Researcher: The target is a DUF1090 family protein from Helicobacter.

Target sequence: MNKIVMTFTMSLLSLNAGNLCDIKTKIIEQKISIAKQSNLKYTKEKLTIALNNHLKYCNDKDIIENQQKTINKLKDKLEDKEYDLQKAKFKGKDMDKISKLEQKVLDIKRELNLEISILELLKKEVNENNSKQL

Starting binder: DEEEELVEALVRRFRGMPKSEIARRLARQLGSLEAALRIGRRVAERLGEDDDDESSEEYTESILFWIALYFAQ

Predicted structure:
């Protein structure tokens, strides 16, 4: 997982477009390209909506804050699913339900780690830009 | 159908695994993007039939997207 995330984001850094919104635009566009080439209709539609929202509302001033908001939404989703898992364990639900909830928690954690890596990339780019201008 | 027997065996083996782990195993075992997506779709559709939070299509495409991502690196 970390190797795939690093390779994906490092490749986009080599394209370095000079503004932060464009970096995230390229990440989303690459995901759409992958979904299109693999015939993932639902995933392509969902990513297209996300791209349109990003293009409509993104500005470089707010991108770090907006990425943090995305991370916070995933943290809330994770907390909700962890609560569901805890409740299922205390109520003694069957092992199949508990196992499915555990899988969902792990999948949300993976998604969260991906978005955190994107935040770190954006912060690094901001720091490098500030250093160049000084 | 030899492919159906493989699909049934993979469904049994992968039940209870996270999506990313299923995708990694499919990519490594099948070795090509085409085979991993084709067989992976059949496996994921069966694993996703019982999911409470996602439609079978959502579940399946999540796994297939991870497979495609694995081959894109």
């Amino acid at each position: 997982m970390n190797k795939i995330v690093m390779t994906f984001t490092m490749s986009l850094l080599s394209l370095n477009a000079g503004n932060l919104c464009d970096i995230k635009t390229k990440i989303i566009e690459q995901k759409i390209s992958i979904a299109k080439q693999s015939n993932l209709k639902y995933t392509k539609e969902k990513l297209t909506i996300a791209l349109n929202n990003h293009l409509k509302y993104c500005n470089d001033k707010d991108i770090i804050e907006n990425q943090q908001k995305t991370i916070n939404k995933l943290k809330d989703k994770l907390e909700d699913k962890e609560y569901d898992l805890q409740k299922a364990k205390f109520k003694g639900k069957d092992m199949d339900k508990i196992s499915k909830l555990e899988q969902k928690v792990l999948d949300i954690k993976r998604e969260l780690n991906l978005e955190i890596s994107i935040l770190e990339l954006l912060k690094k780019e901001v720091n490098e830009n500030n250093s160049k201008q000084l | 159908d030899e492919e159906e027997e493989l699909v049934e065996a993979l469904v049994r083996r992968f039940r209870g695994m996270p999506k990313s782990e299923i995708a990694r195993r499919l990519a490594r075992q099948l070795g090509s993007l085409e085979a991993a997506l084709r067989i992976g779709r059949r496996v994921a559709e069966r694993l996703g039939e019982d999911d409470d939070d996602e439609s079978s299509e959502e579940y399946t495409e999540s796994i297939l997207f991870w497979i495609a991502l694995y081959f894109a690196q």

No experiments stand behind what follows; structures and binding outcomes alike are predictions.

Suppose P18R and Y70F were introduced into the binder. What would happen to its binding?

Modeller: It would probably weaken greatly. The binder's loop residue Pro18 rests on target Leu106, and Tyr70 in helix 4 on target Ile4. The mutant has no reliable pose, so its contacts are unknown. A long, charged arginine may suit that hydrophobic spot poorly, but losing the tyrosine hydroxyl could also matter. The starting design remains the current lead.

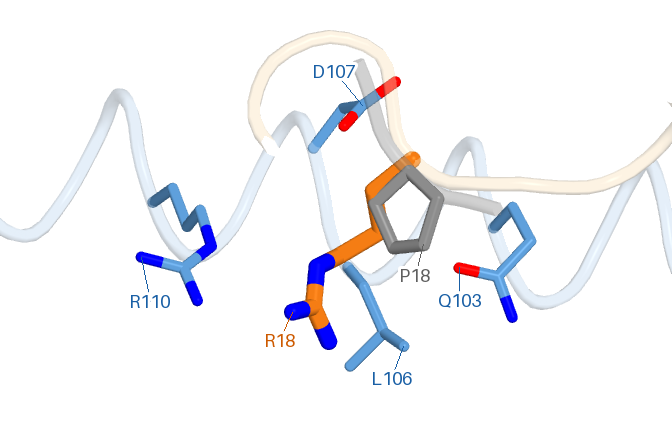
P18R near target Gln103, Leu106, Asp107 and Arg110, with the old side chain gray, the new one orange and target residues blue. Each close-up shows one of several predicted models, with close polar atoms joined by dashes; only those that persist from model to model count as bonds in the text.

Researcher: How do E57R and E61D affect recognition of the target?

Modeller: Predicted recognition suffers badly, and the binder's placement becomes uncertain. In helix 4, Glu57 lies against target Tyr42. Glu61 touches target Leu40 and Tyr42 and hydrogen-bonds to the backbone of Lys41, Tyr42 and Thr43, plus the Thr43 side chain. Aspartate may be too short for that network, though the charge reversal at 57 is another suspect.

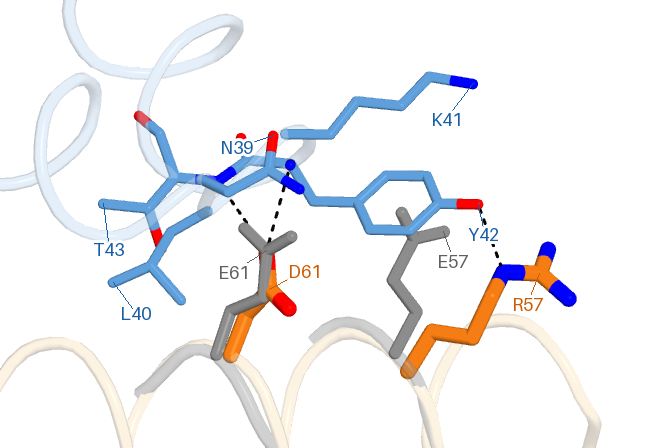
E61D and E57R beside the target stretch from Asn39 to Thr43.

Researcher: Compare the M17Q, Q73N mutant with the current lead. Which should bind more tightly?

Modeller: Neither; they look equivalent in the predictions. Binder loop position 17 only grazes target Gln103 with either side chain. At the binder's tip, the shorter Asn73 gives up the contacts Gln73 makes with target Ile4 and Thr7, suggesting that these contribute little. Neither substitution is kept.

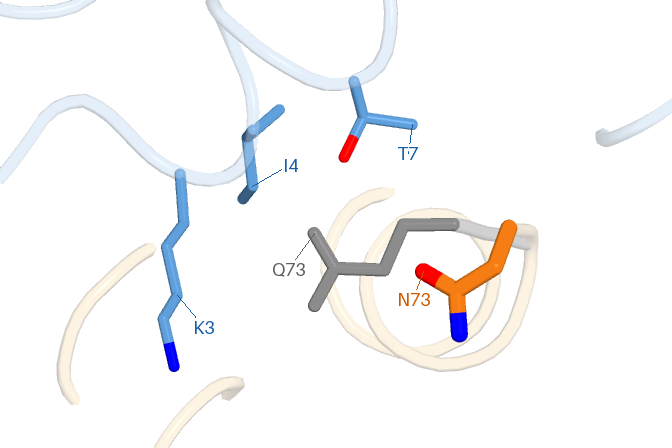
Q73N near target Lys3, Ile4 and Thr7.

Researcher: Would a mutant with D53E and L64R outcompete the current lead?

Modeller: No, it is predicted to lose. Glu53 preserves the binder loop's salt bridges to target Lys81 and Lys104, and Arg64 in helix 4 still touches target Leu40. Elsewhere, binder Glu57 leaves target Tyr42, while Tyr59 gains a hydrogen bond to target Gln103 and Phe65 reaches target Ala35 and Thr43. Putting a charge against hydrophobic Leu40 may be the cost, but the contacts don't settle it.

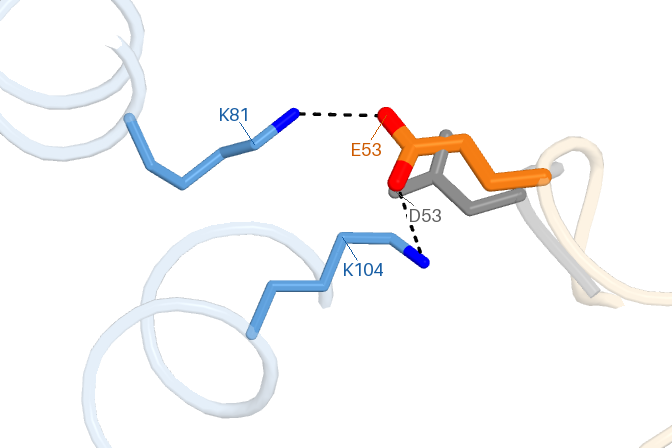
D53E with target Lys81 and Lys104.

Researcher: Could E57R with Q73R cost the binder some of its grip?

Modeller: Yes, the predicted grip loosens sharply, and no dependable pose emerges. The residues replaced touch target Tyr42 at one site and Ile4 and Thr7 at the other. Both mutants containing E57R fare badly, perhaps because added positive charge suits this lysine-rich target poorly, but neither isolates it.

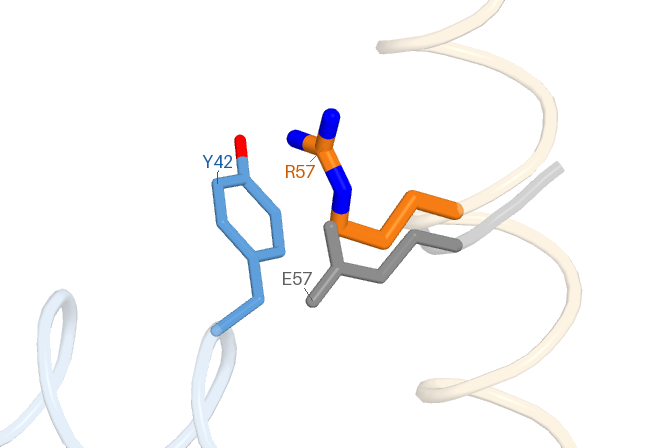
E57R beside target Tyr42.

Researcher: With D51E and Q73S, does the binder still hold on as well as before?

Modeller: No, it is expected to hold on less well. Glu51 retains the binder loop's salt bridge to target Lys104, while the small Ser73 keeps target Ile4 but loses Thr7. Since the Asn73 mutant loses both without evident harm, the longer acid at 51 may be responsible, although its contacts show no defect.

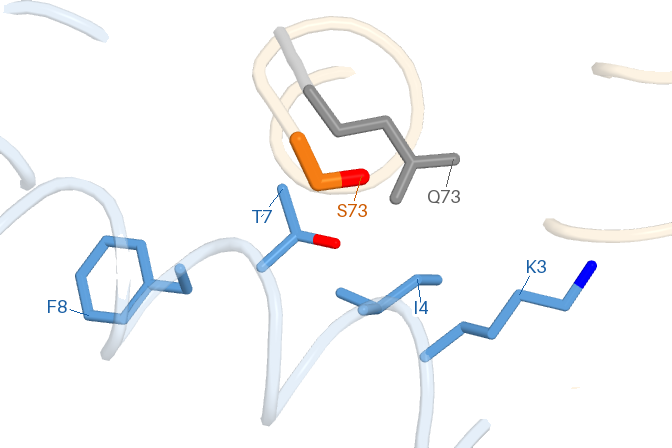
Q73S near target Lys3, Ile4, Thr7 and Phe8.

Researcher: Suppose E57P and E58M were introduced. What would happen to binding?

Modeller: Probably little change at all. Both helix 4 positions still lie against target Tyr42, though methionine cannot replace the hydrogen bond from Glu58. Nonpolar contact with the aromatic ring appears sufficient, so neither acid seems essential. The current lead stays.

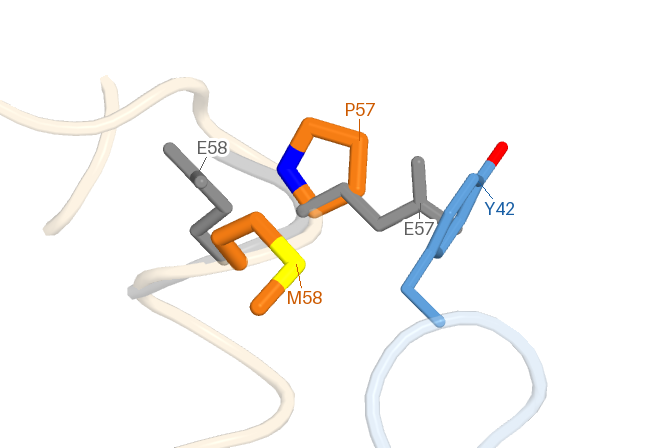
E58M and E57P next to target Tyr42.

Researcher: What do P18A and S20T do to recognition?

Modeller: Predicted recognition improves. Ala18 keeps the contact with target Leu106, and now also touches Gln103 and hydrogen-bonds to it through its own backbone. In helix 2, Thr20 preserves serine's hydrogen bond and packing with target Arg110, adding backbone and side-chain bonds to Asp107. Binder Glu21 also gains a salt bridge to Arg110, binder Arg41 bonds to the backbone of target Asn39, and Gln73 reaches target Lys3.

Alanine has the backbone NH that proline lacks, and threonine's methyl may help orient its hydroxyl, so either could contribute. Both go into the current lead.

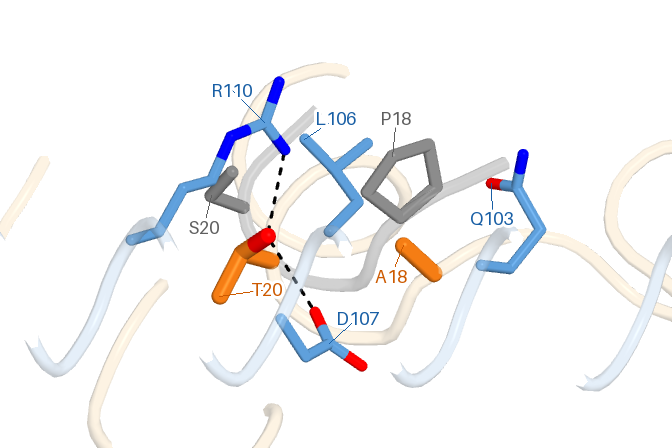
P18A and S20T with target Gln103, Leu106, Asp107 and Arg110.

Researcher: Which should bind more tightly, the K19P, L47A mutant or the current lead?

Modeller: The current lead, by a wide predicted margin. In helix 2, Lys19 hydrogen-bonds through its backbone to target Asp107. Pro19 touches Gln103 and Asp107 but has no NH to donate. Thr20 also loses both bonds to Asp107, and binder Arg41 its bond to target Asn39. Disruption around Asp107 is the likely cause, though position 47 in helix 3, without lasting target contact in either form, could affect the fold.

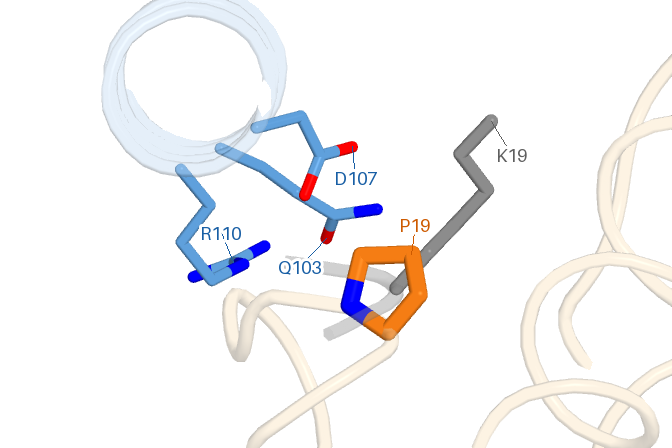
K19P near target Gln103, Asp107 and Arg110.

Researcher: Would a mutant carrying K19Y and Q73R outcompete the current lead?

Modeller: No, it would plausibly lose heavily, and its pose is unresolved. Tyrosine could in principle keep the backbone bond to target Asp107, but it removes a positive charge near that acid. Arg73 adds one where glutamine touches target Lys3 and Ile4. Either could be unfavorable.

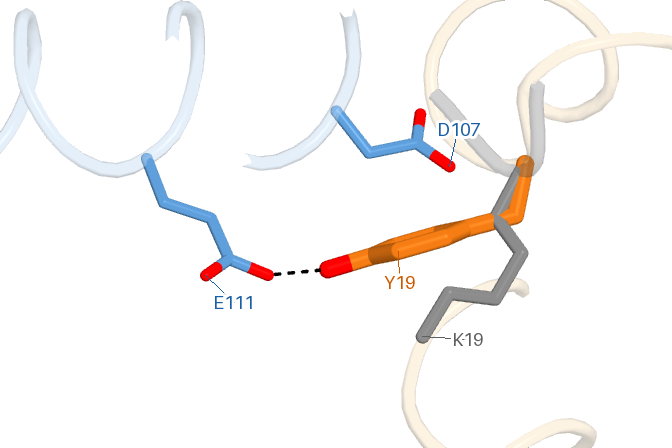
K19Y near target Asp107 and Glu111.

Researcher: Could M17E and L37Y cost the binder some grip?

Modeller: Yes, the modelled grip loosens greatly. Tyr37 in helix 3 keeps leucine's contact with target Ser38 and adds a hydrogen bond, while Glu17 still only brushes target Gln103. Binder Gly16 takes over from Ala18 in bonding to Gln103, and Phe65 reaches target Thr43. However, the links from binder Arg41 to target Asn39 and from binder Asp53 to target Lys81 disappear. The larger ring may shift the binder, giving one local bond at a wider cost.

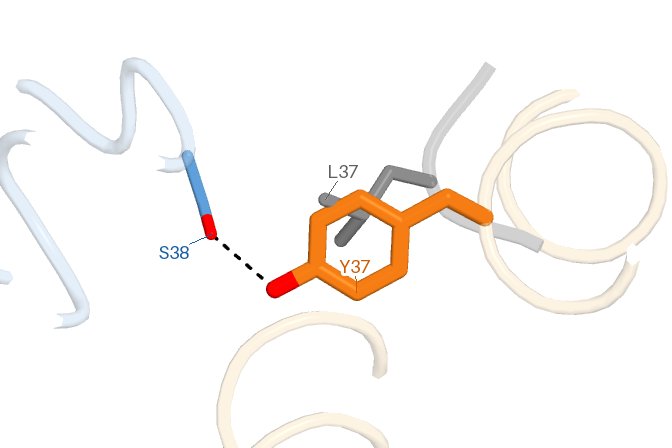
L37Y beside target Ser38.

Researcher: With L37I and D51I, does the binder hold on as well as before?

Modeller: No, it is predicted to hold on far less well, with no trustworthy pose. Isoleucine at 51 cannot form aspartate's salt bridge to target Lys104. At 37, facing target Ser38, it branches closer to the backbone than leucine and may fit the helix less comfortably. Their effects can't be separated.

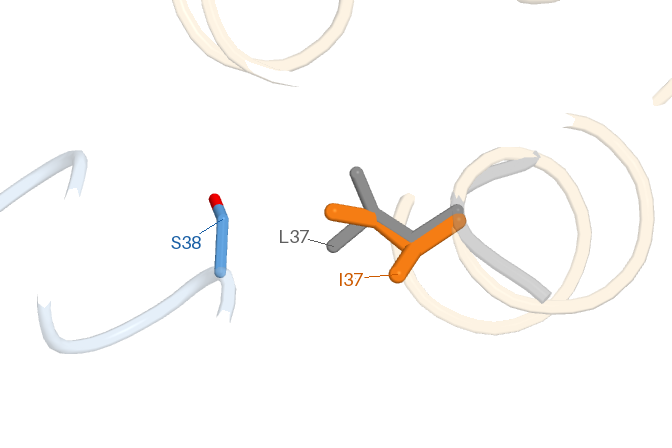
L37I near target Ser38, with the mutant laid onto the current lead's pose.

Researcher: Suppose A18P and K19L were introduced. What would happen?

Modeller: Binding would probably weaken. Pro18 touches target Gln103 and Leu106 but loses the backbone bond to Gln103. Leu19 keeps its backbone bond to target Asp107 and lies against it. Binder Phe65 gains contact with target Thr43, and Trp66 and Tyr70 with Arg110, but binder Arg41, Asp53 and Glu57 lose their links to target Asn39, Lys81 and Tyr42, respectively. This fits a useful backbone NH at 18, though losing lysine's charge may also count.

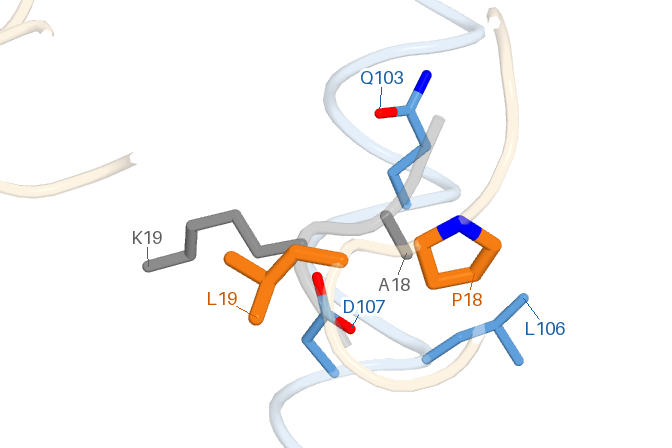
A18P and K19L with target Gln103, Leu106 and Asp107.

Researcher: How do L69V and Q73E affect recognition?

Modeller: Predicted recognition suffers greatly. In helix 4, Leu69 rests on target Ile4, whereas the shorter Val69 touches Phe8 instead. Glu73 stays by target Lys3 but also leaves Ile4. Since the Asn73 mutant tolerates losing its contacts, I suspect the loss of leucine's hydrophobic packing, without excluding the new charge.

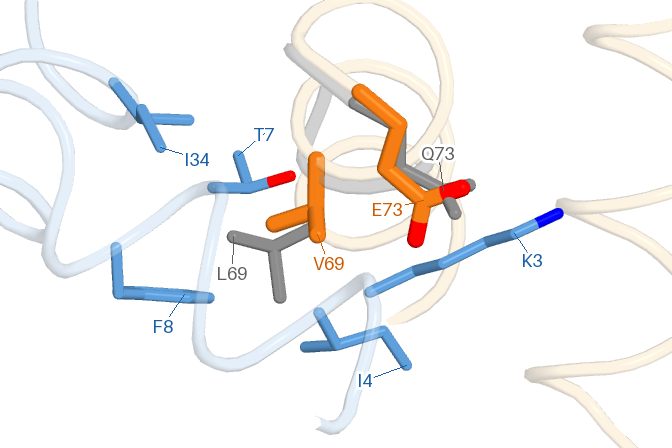
L69V and Q73E near target Lys3, Ile4, Thr7, Phe8 and Ile34.

Researcher: Compare the Q29E, I67V mutant with the current lead. Which should bind more tightly?

Modeller: The mutant, according to the predictions. Neither position 29 in helix 2 nor 67 in helix 4 touches the target consistently, before or after, so the contacts don't explain the gain. A more negative charge or altered internal packing might help. Both substitutions join the current lead.

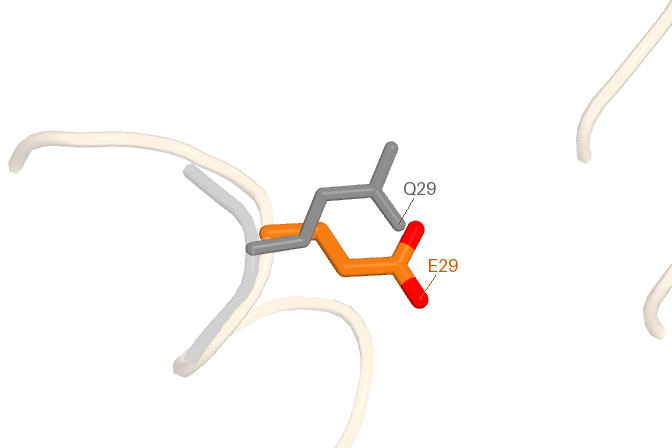
Q29E, with no target residue close enough to be drawn.

Researcher: Would a mutant with E58D and L64I outcompete the current lead?

Modeller: No, it is expected to lose by a lot. In helix 4, Asp58 still touches target Tyr42 but loses the hydrogen bond, and Ile64 still touches target Leu40. The Met58 mutant tolerates losing that bond, so side-chain shape or the lower helix propensity of both new residues is a likelier explanation.

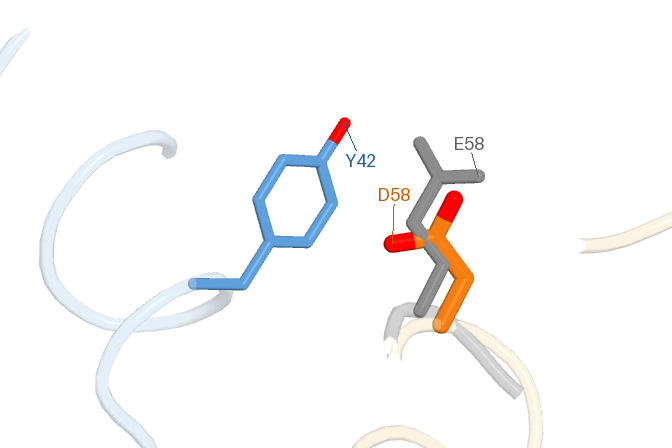
E58D beside target Tyr42.

Researcher: Which design is best overall, and what does this target want from a binder?

Modeller: The best carries P18A, S20T, Q29E and I67V. It has a confidently modelled interface and is predicted to bind far better than the starting design.

Final binder: DEEEELVEALVRRFRGMAKTEIARRLARELGSLEAALRIGRRVAERLGEDDDDESSEEYTESILFWVALYFAQ

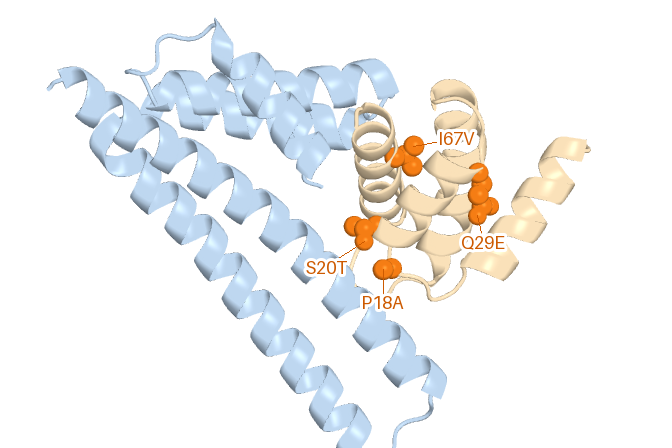
The final complex, with the target pale blue, the binder pale orange and side chains that differ from the start as orange spheres.

Modeller: The predictions favor alanine at binder position 18, lysine at 19 and threonine at 20, offering backbone NH groups and a hydroxyl to target Gln103 and Asp107. Glu21 pairs with target Arg110, and Asp51 and Asp53 meet target Lys104, with Asp53 also reaching Lys81.

Along helix 4, they favor a full-length Glu61 for the backbone of target Lys41 to Thr43, and hydrophobic Leu64, Phe65, Trp66 and Leu69 for target Leu40, Ile34 and Ile4. In helix 3, Leu37 and Arg41 meet target Ser38 and Asn39. Binder positions 57 and 58 can cover target Tyr42 without being acidic, and Glu29 with Val67 is worth keeping.

Because every substitution comes paired, the cautions are tentative: avoid proline at 18 or 19, arginine at 18, 57, 64 or 73, shorter acids at 58 or 61, and swapping the interface leucines for isoleucine or valine.